Mutations at the interface between a nanobody and a DNA-binding protein

The target is a DNA-binding protein, or possibly one domain of it. The site of interest is a loop and its flanking helices, a surface rich in lysine and acidic residues.

Target sequence: MVKDNETVIQEFNELVNMSASELEQWLKSEDSTSSGWSKDDGSGETVGHDSGRKIIEILKKNPKKDPEGYEQDDIDHMRKVVAYCKRHLAQEEKAKKDTDSKSYKSLKNWGHDALKA

Starting nanobody sequence: EVQLVESGGGLVQPGGSLRLSCAASGFTISNSGMSWVRQAPGKGLEWIGRIYNSEYTKYNPSLKSLVTISRDNSKNTLYLQMNSLRAEDTATYYCAKPGPTTTGSSSDVGALAYWGQGTTVTVSS

Folding the sequences together gives this model.
């Protein structure tokens, strides 16, 4: 069953605990680009980096987090972010709090800083 | 009642600049996303860009070098600055507001519920 938009928005806002500014700064770091899977060789961008850029746009477009202020394309990406974060938080308990781990760095690309949880 | 009134259109020479205004009433402009759309003679509607209820703006990639959207909250007024105008920029220009329910993407003109009457810009030598 696909979760309704209201539930996805609520879960996104709980899981994405980094600000647009924090995520922008993180995505400029070498640690954010040295982890994760590349999309295709042509772009050079990881799936996580692409997701992080979309999250930044979502946060900037609707900083008041008005439930009616999201576009459907944004909600579609928020659904992916929620699914990614929940899966990875359930599977890698120890590694997600180790700041040198791929798990920690990958979650930050998706807007979740495990040390702030 | 939501009302949108565009002004500032007219005749301008190629390479010229023009700033259009959209006076809003019936709502507070800073609480809503606002879009500019144009329609050239005999053509369909073309989305120009949107300013969100933040300061964030998003533009049609084919037009982003030519236009800047801004607003003045104290005047409840939306602006479209256009530069380096060409004959192909001849069109009626509309400001528009989405309805209370969000659908589609920012470029989806079908999701815009409230429209002004438009102001005509003619670019001719």
């Amino acid at each position: 069953m696909v979760k309704d938009n209201e539930t996805v928005i609520q879960e996104f806002n709980e899981l994405v605990n980094m600000s647009a500014s924090e995520l922008e700064q993180w995505l400029k770091s070498e640690d954010s680009t040295s982890s994760g899977w590349s999309k295709d060789d042509g772009s050079g961008e990881t799936v996580g980096h692409d997701s992080g850029r979309k999250i930044i746009e979502i946060l900037k477009k609707n900083p008041k987090k008005d439930p009616e202020g999201y576009e459907q394309d944004d909600i579609d990406h928020m659904r992916k972010v929620v699914a990614y974060c929940k899966r990875h938080l359930a599977q890698e308990e120890k590694a997600k709090k180790d700041t040198d781990s791929k798990s920690y760095k990958s979650l930050k690309n998706w807007g979740h800083d495990a040390l702030k949880a | 009642e939501v009302q949108l009134v565009e002004s500032g259109g007219g005749l301008v020479q190629p390479g010229g600049s023009l700033r259009l205004s959209c006076a809003a009433s019936g709502f507070t402009i800073s609480n809503s996303g606002m879009s500019w759309v144009r329609q050239a003679p005999g053509k369909g509607l073309e989305w120009i860009g949107r300013i969100y209820n933040s300061e964030y703006t998003k533009y049609n990639p084919s037009l982003k070098s030519l236009v800047t959207i801004s607003r003045d909250n104290s005047k409840n007024t939306l602006y479209l600055q256009m530069n380096s105008l060409r004959a192909e920029d001849t069109a009626t220009y509309y400001c528009a507001k989405p309805g209370p329910t969000t659908t589609g993407s920012s470029s989806d003109v079908g999701a815009l519920a409230y429209w002004g009457q438009g102001t005509t810009v003619t670019v001719s030598s």

All structures and effects on binding come from computational prediction of the interface, not from measurement. Numbering is sequential along each chain and follows no antibody scheme. Each mutant is built on, and compared with, the best design so far, called the template.

Initially, the nanobody's CDR2 lies against target Glu57, Lys60, Lys61, Pro63 and Glu71, with salt bridges from binder Arg50 to Glu71 and from binder Lys58 to Glu57. CDR3 runs along target Tyr70 to Asp73.

The first mutant combines N53Y and S106A. Binder Asn53 grazes target Lys61, Asn62 and Pro63, while binder Ser106 hydrogen-bonds through its backbone to target Glu71. Predicted affinity falls sharply relative to the template. No reliable pose emerges, so the contacts cannot explain the loss.

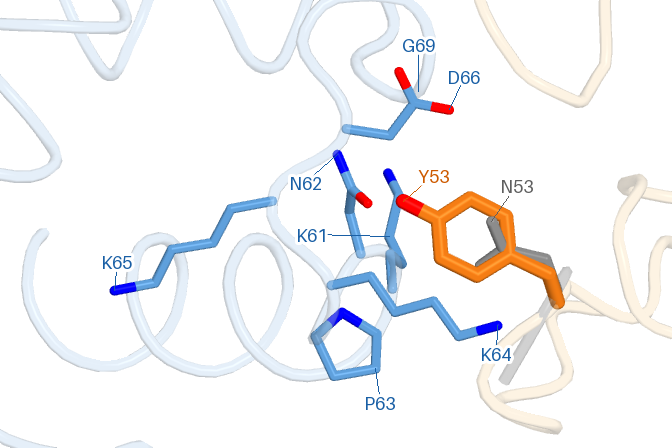
N53Y is laid onto the template's pose near target Lys61 to Asp66, with the old side chain gray, the new one orange and target residues blue. The close-ups each come from a single predicted structure, whose polar contacts are dashed; the text counts only contacts that most of the models share.

The binder is next changed by Y52E and S54Y. Its Tyr52 rests against target Lys61 and Glu71, hydrogen-bonding to the latter, and its Ser54 bonds to the target's Lys60 backbone and touches Pro63. What follows is a severe impairment of predicted binding. The pose is uncertain, perhaps because a carboxylate repels Glu71 or a ring crowds the serine's place.

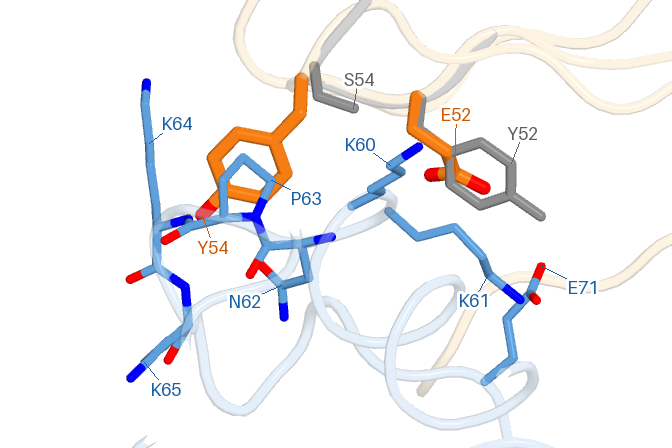
Y52E and S54Y are laid onto the template's pose near target Lys60, Lys61, Pro63 and Glu71.

Y52F removes the hydroxyl that bonds to target Glu71, and the accompanying P100F replaces a CDR3 proline that brushes target Glu68. As a result, computed affinity decreases greatly. The binder has no dependable placement, which could reflect either the missing hydrogen bond or a reshaped CDR3.

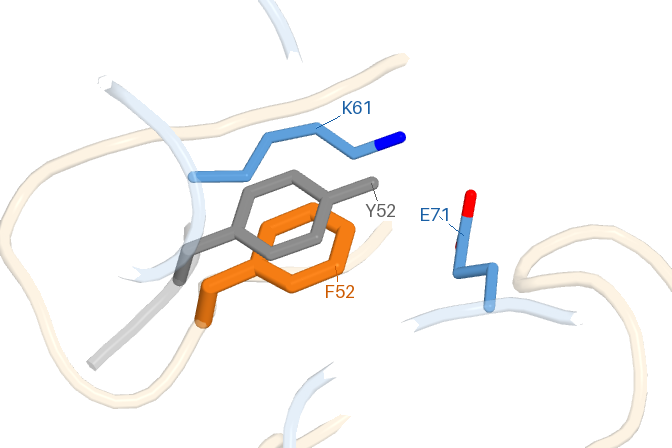
Y52F is shown with target Lys61 and Glu71.

Y56R and S105R introduce two arginines. Binder Tyr56 lies against target Glu57, Lys60 and Lys61 and hydrogen-bonds to Glu57, while binder Ser105 touches target Asp73. This mutant is expected to bind far less tightly than the template. Its pose is unresolved, and positive charge beside the two lysines may be part of the reason.

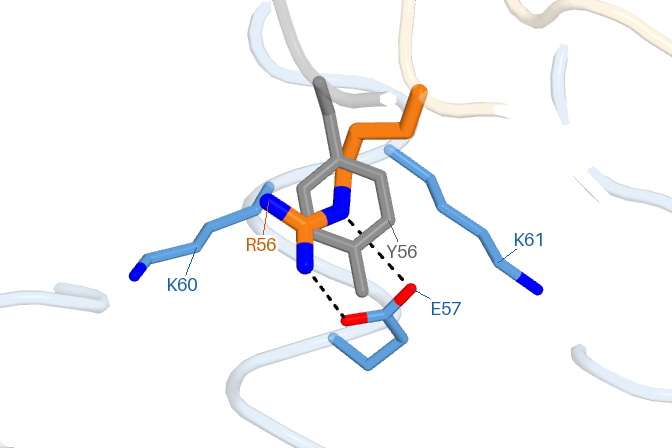
Y56R is shown with target Glu57, Lys60 and Lys61.

N31I alters a CDR1 residue that skims target Lys64, and L112F a CDR3 residue with no persistent target contact. Swapped into the template, they strongly impair modelled binding. No convincing complex is found, which such marginal contacts do not explain.

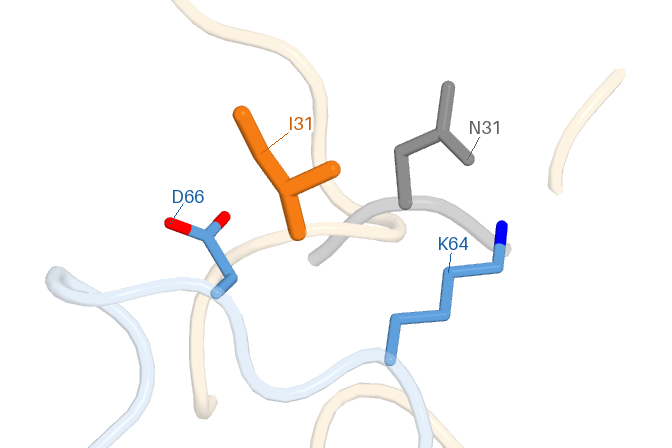
N31I is shown with target Lys64 and Asp66.

S54W and G104N replace residues that hydrogen-bond to the target's main chain, at Lys60 and Gln72 respectively. For this mutant, predicted affinity falls far below the template's. The binder cannot be placed reliably. Tryptophan may be too large to sit so near the target backbone, though its effect cannot be separated from that of G104N.

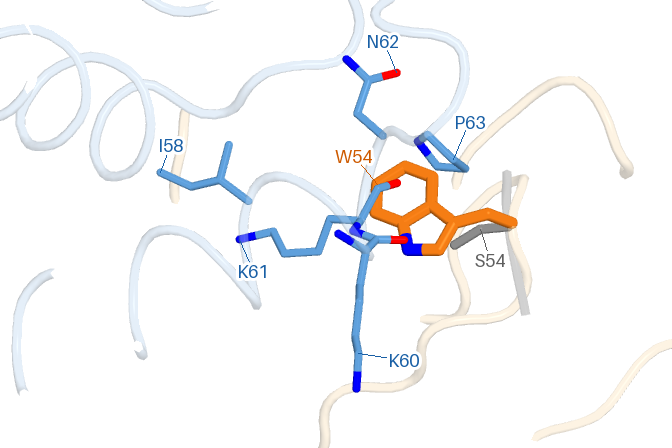
S54W is laid onto the template's pose near target Lys60 to Pro63.

CDR2 is then changed by R50K and Y56Q, at the salt bridge to target Glu71 and the ring covering target Glu57, Lys60 and Lys61. A large impairment of binding is predicted, with no clear pose. Lysine keeps the charge but may miss arginine's bonding geometry, and glutamine offers less packing surface than tyrosine.

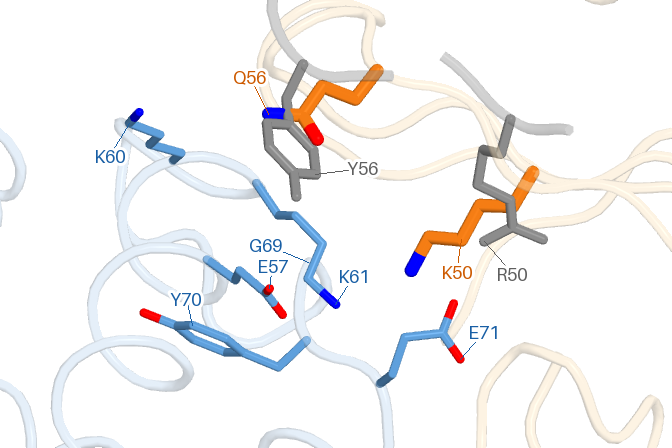
R50K and Y56Q are shown with target Glu57, Lys60, Lys61 and Glu71.

Another mutant pairs T28K, at a CDR1 position without lasting target contact, with Y52F, at the ring beside target Lys61 and Glu71. Computed affinity decreases steeply as a result, and the pose is again uncertain. Since binder Thr28 lies outside the interface, the lost hydroxyl is the likelier cause.

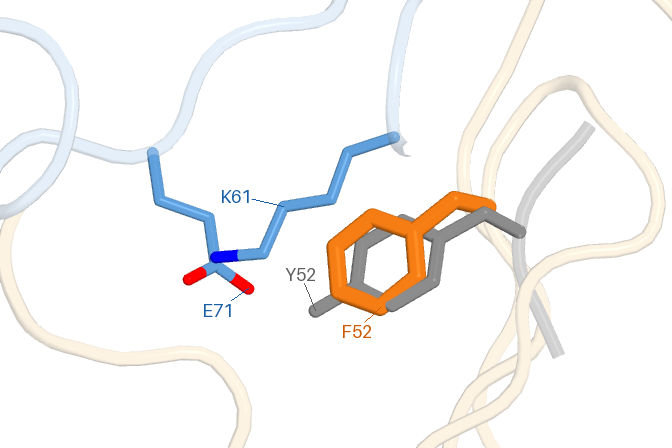
Y52F is shown beside target Lys61 and Glu71.

Y56D replaces the tyrosine bonded to target Glu57, and S106H the serine whose backbone bonds to target Glu71. The mutant is predicted to bind much less tightly than the template. It has no well-defined pose, plausibly because aspartate gives up the ring's packing and brings negative charge near Glu57, although the histidine may contribute.

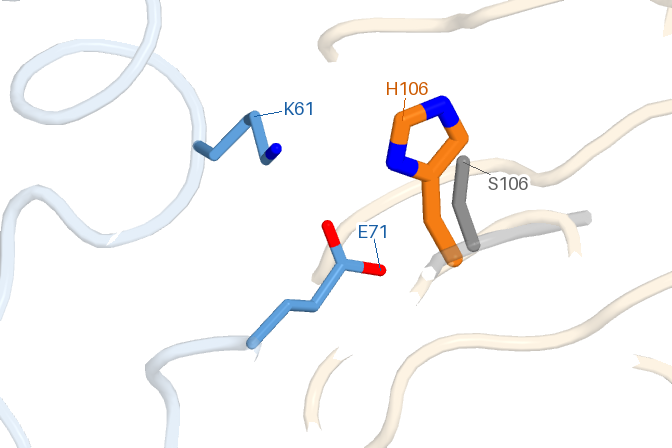
S106H is laid onto the template's pose near target Lys61 and Glu71.

Y52F, at the hydrogen bond to target Glu71, is now joined by G104A, at the glycine whose backbone pairs with that of target Gln72. Placed in the template, these mutations badly impair predicted binding and leave the pose in doubt. Three losses with different partners suggest that the binder's Tyr52 hydroxyl matters, though none isolates it.

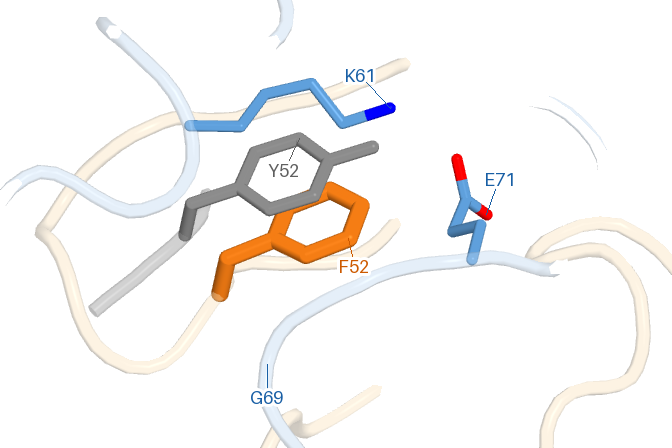
Y52F is shown with target Lys61, Gly69 and Glu71.

G104S and S106A alter two CDR3 residues whose backbones bond to target Gln72 and Glu71 respectively. Predicted affinity rises relative to the template, and both mutations are carried forward. Binder Ala106 keeps the bond to Glu71, which needs no side-chain hydroxyl. Binder Ser104 now pairs with the backbone of target Asp73, binder Thr103 takes over the pairing with Gln72, and binder Thr102 moves from target Tyr70 to Gln72. This shift extends the main-chain bonding and may explain the gain, although neither mutation can be credited alone.

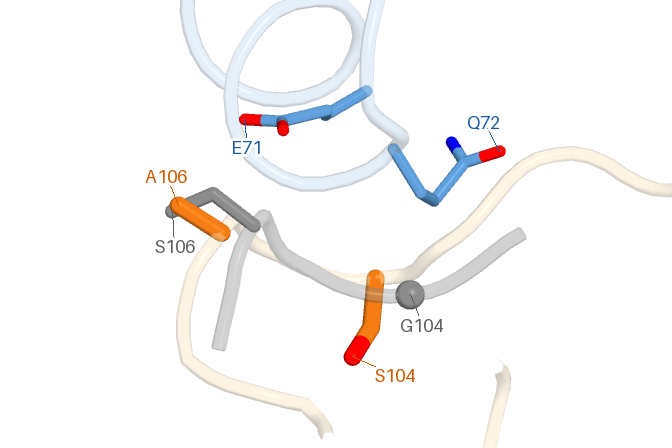
G104S and S106A are shown with target Glu71 and Gln72.

The new template is changed by G33N and N53Y. Its Gly33, in CDR1, has no stable target contact, and its Asn53 only grazes target Lys61 and Asp66. What follows is a large enhancement of predicted binding, and both mutations join the template. Binder Tyr53 lies along target Asn62, Pro63 and Lys64, hydrogen-bonding to Asn62 and the Lys64 backbone. Binder Tyr52 gains a bond to target Lys61, while binder Ala106 loses its bond to target Glu71.

Because binder Asn33 also stays out of steady contact, the tyrosine's coverage of the loop is the likelier source of the gain. Yet N53Y fares poorly alongside S106A in the first mutant, so its benefit may depend on Asn33 or Ser104 in the binder.

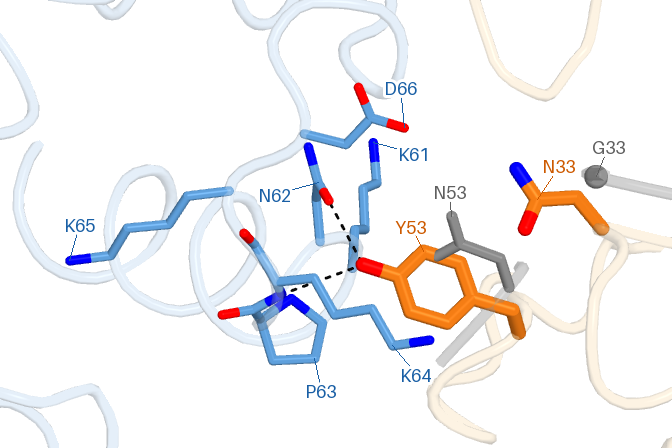
G33N and N53Y are shown with target Lys61 to Asp66.

K58Y replaces a lysine that forms a salt bridge with target Glu57 but sits near the like charge of target Lys61. With it, S104L replaces the serine paired with the target's Asp73 backbone. As a result, computed affinity decreases markedly. The pose shifts, so that binder Tyr58 only brushes Glu57 and Lys61, and binder Leu104 only brushes target Glu71 and Gln72. Binder Tyr53 also loses much of its hold on the loop. Any relief of repulsion seems outweighed by the lost salt bridge and backbone pairing.

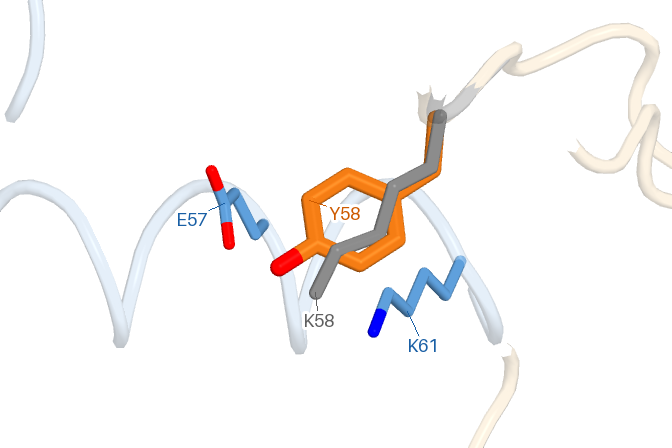
K58Y is shown with target Glu57 and Lys61.

Y56E exchanges the ring against target Glu57, Lys60 and Lys61 for an acid, while S105N alters a serine now only lightly touching target Glu71 and Asp73. This mutant is expected to bind far more weakly than the template. No trustworthy pose is found, and lost packing and repulsion from Glu57 are plausible causes.

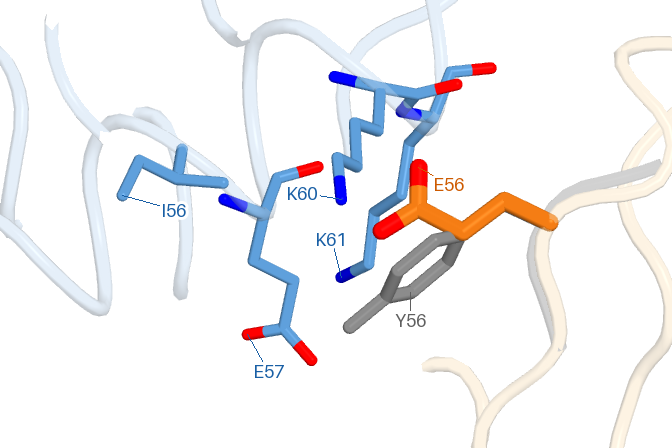
Y56E is laid onto the template's pose near target Glu57, Lys60 and Lys61.

S54N changes a serine now bonded to the backbones of target Lys60 and Lys61, and Y56R the tyrosine lying against those lysines and target Glu57. Swapped into the template, they greatly impair modelled binding, leaving no settled pose. Basic, acidic and neutral replacements of binder Tyr56 all accompany large losses, which points to the missing ring more than to charge, although each comes with a second mutation.

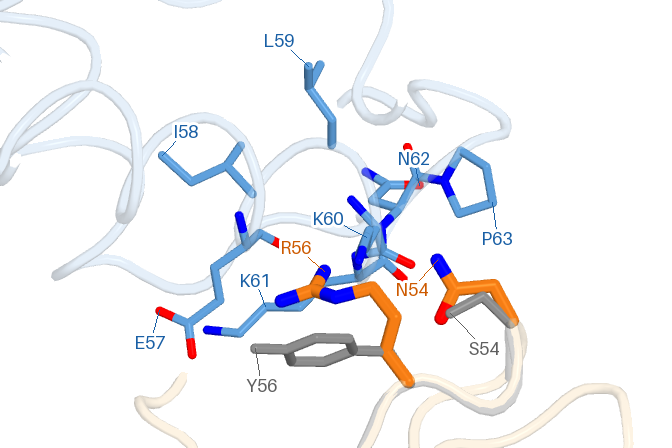
S54N and Y56R are laid onto the template's pose near target Glu57 to Pro63.

The best design overall carries G33N, N53Y, G104S and S106A. Its interface is modelled with confidence, and it is predicted to bind far better than the starting nanobody.

Final sequence: EVQLVESGGGLVQPGGSLRLSCAASGFTISNSNMSWVRQAPGKGLEWIGRIYYSEYTKYNPSLKSLVTISRDNSKNTLYLQMNSLRAEDTATYYCAKPGPTTTSSASDVGALAYWGQGTTVTVSS

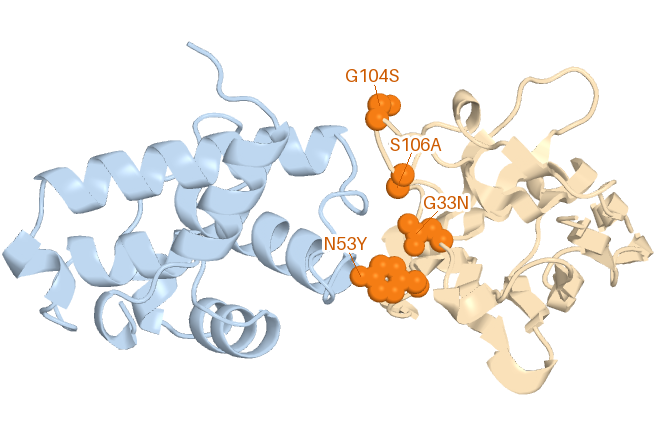
The final complex is shown with the target pale blue, the binder pale orange and the side chains that differ from the start as orange spheres.

The predictions favor a binder whose CDR2 carries the side-chain contacts. Tyrosines at binder positions 52, 53 and 56 suit this site, probably because their rings cover the nonpolar parts of lysine and proline while their hydroxyls reach polar partners. Binder position 54 appears to need a small hydrogen-bonding residue, and binder Arg50 and Lys58 supply positive charge opposite target Glu71 and Glu57. CDR3 contributes mainly by backbone pairing with target Gln72 and Asp73, and fares best with serine at 104 together with alanine at 106. With the caution that every mutation is tested in a pair, the predictions argue against removing the binder's Tyr52 hydroxyl or Tyr56 ring, disturbing either salt bridge, or placing bulky side chains at 54 or 104.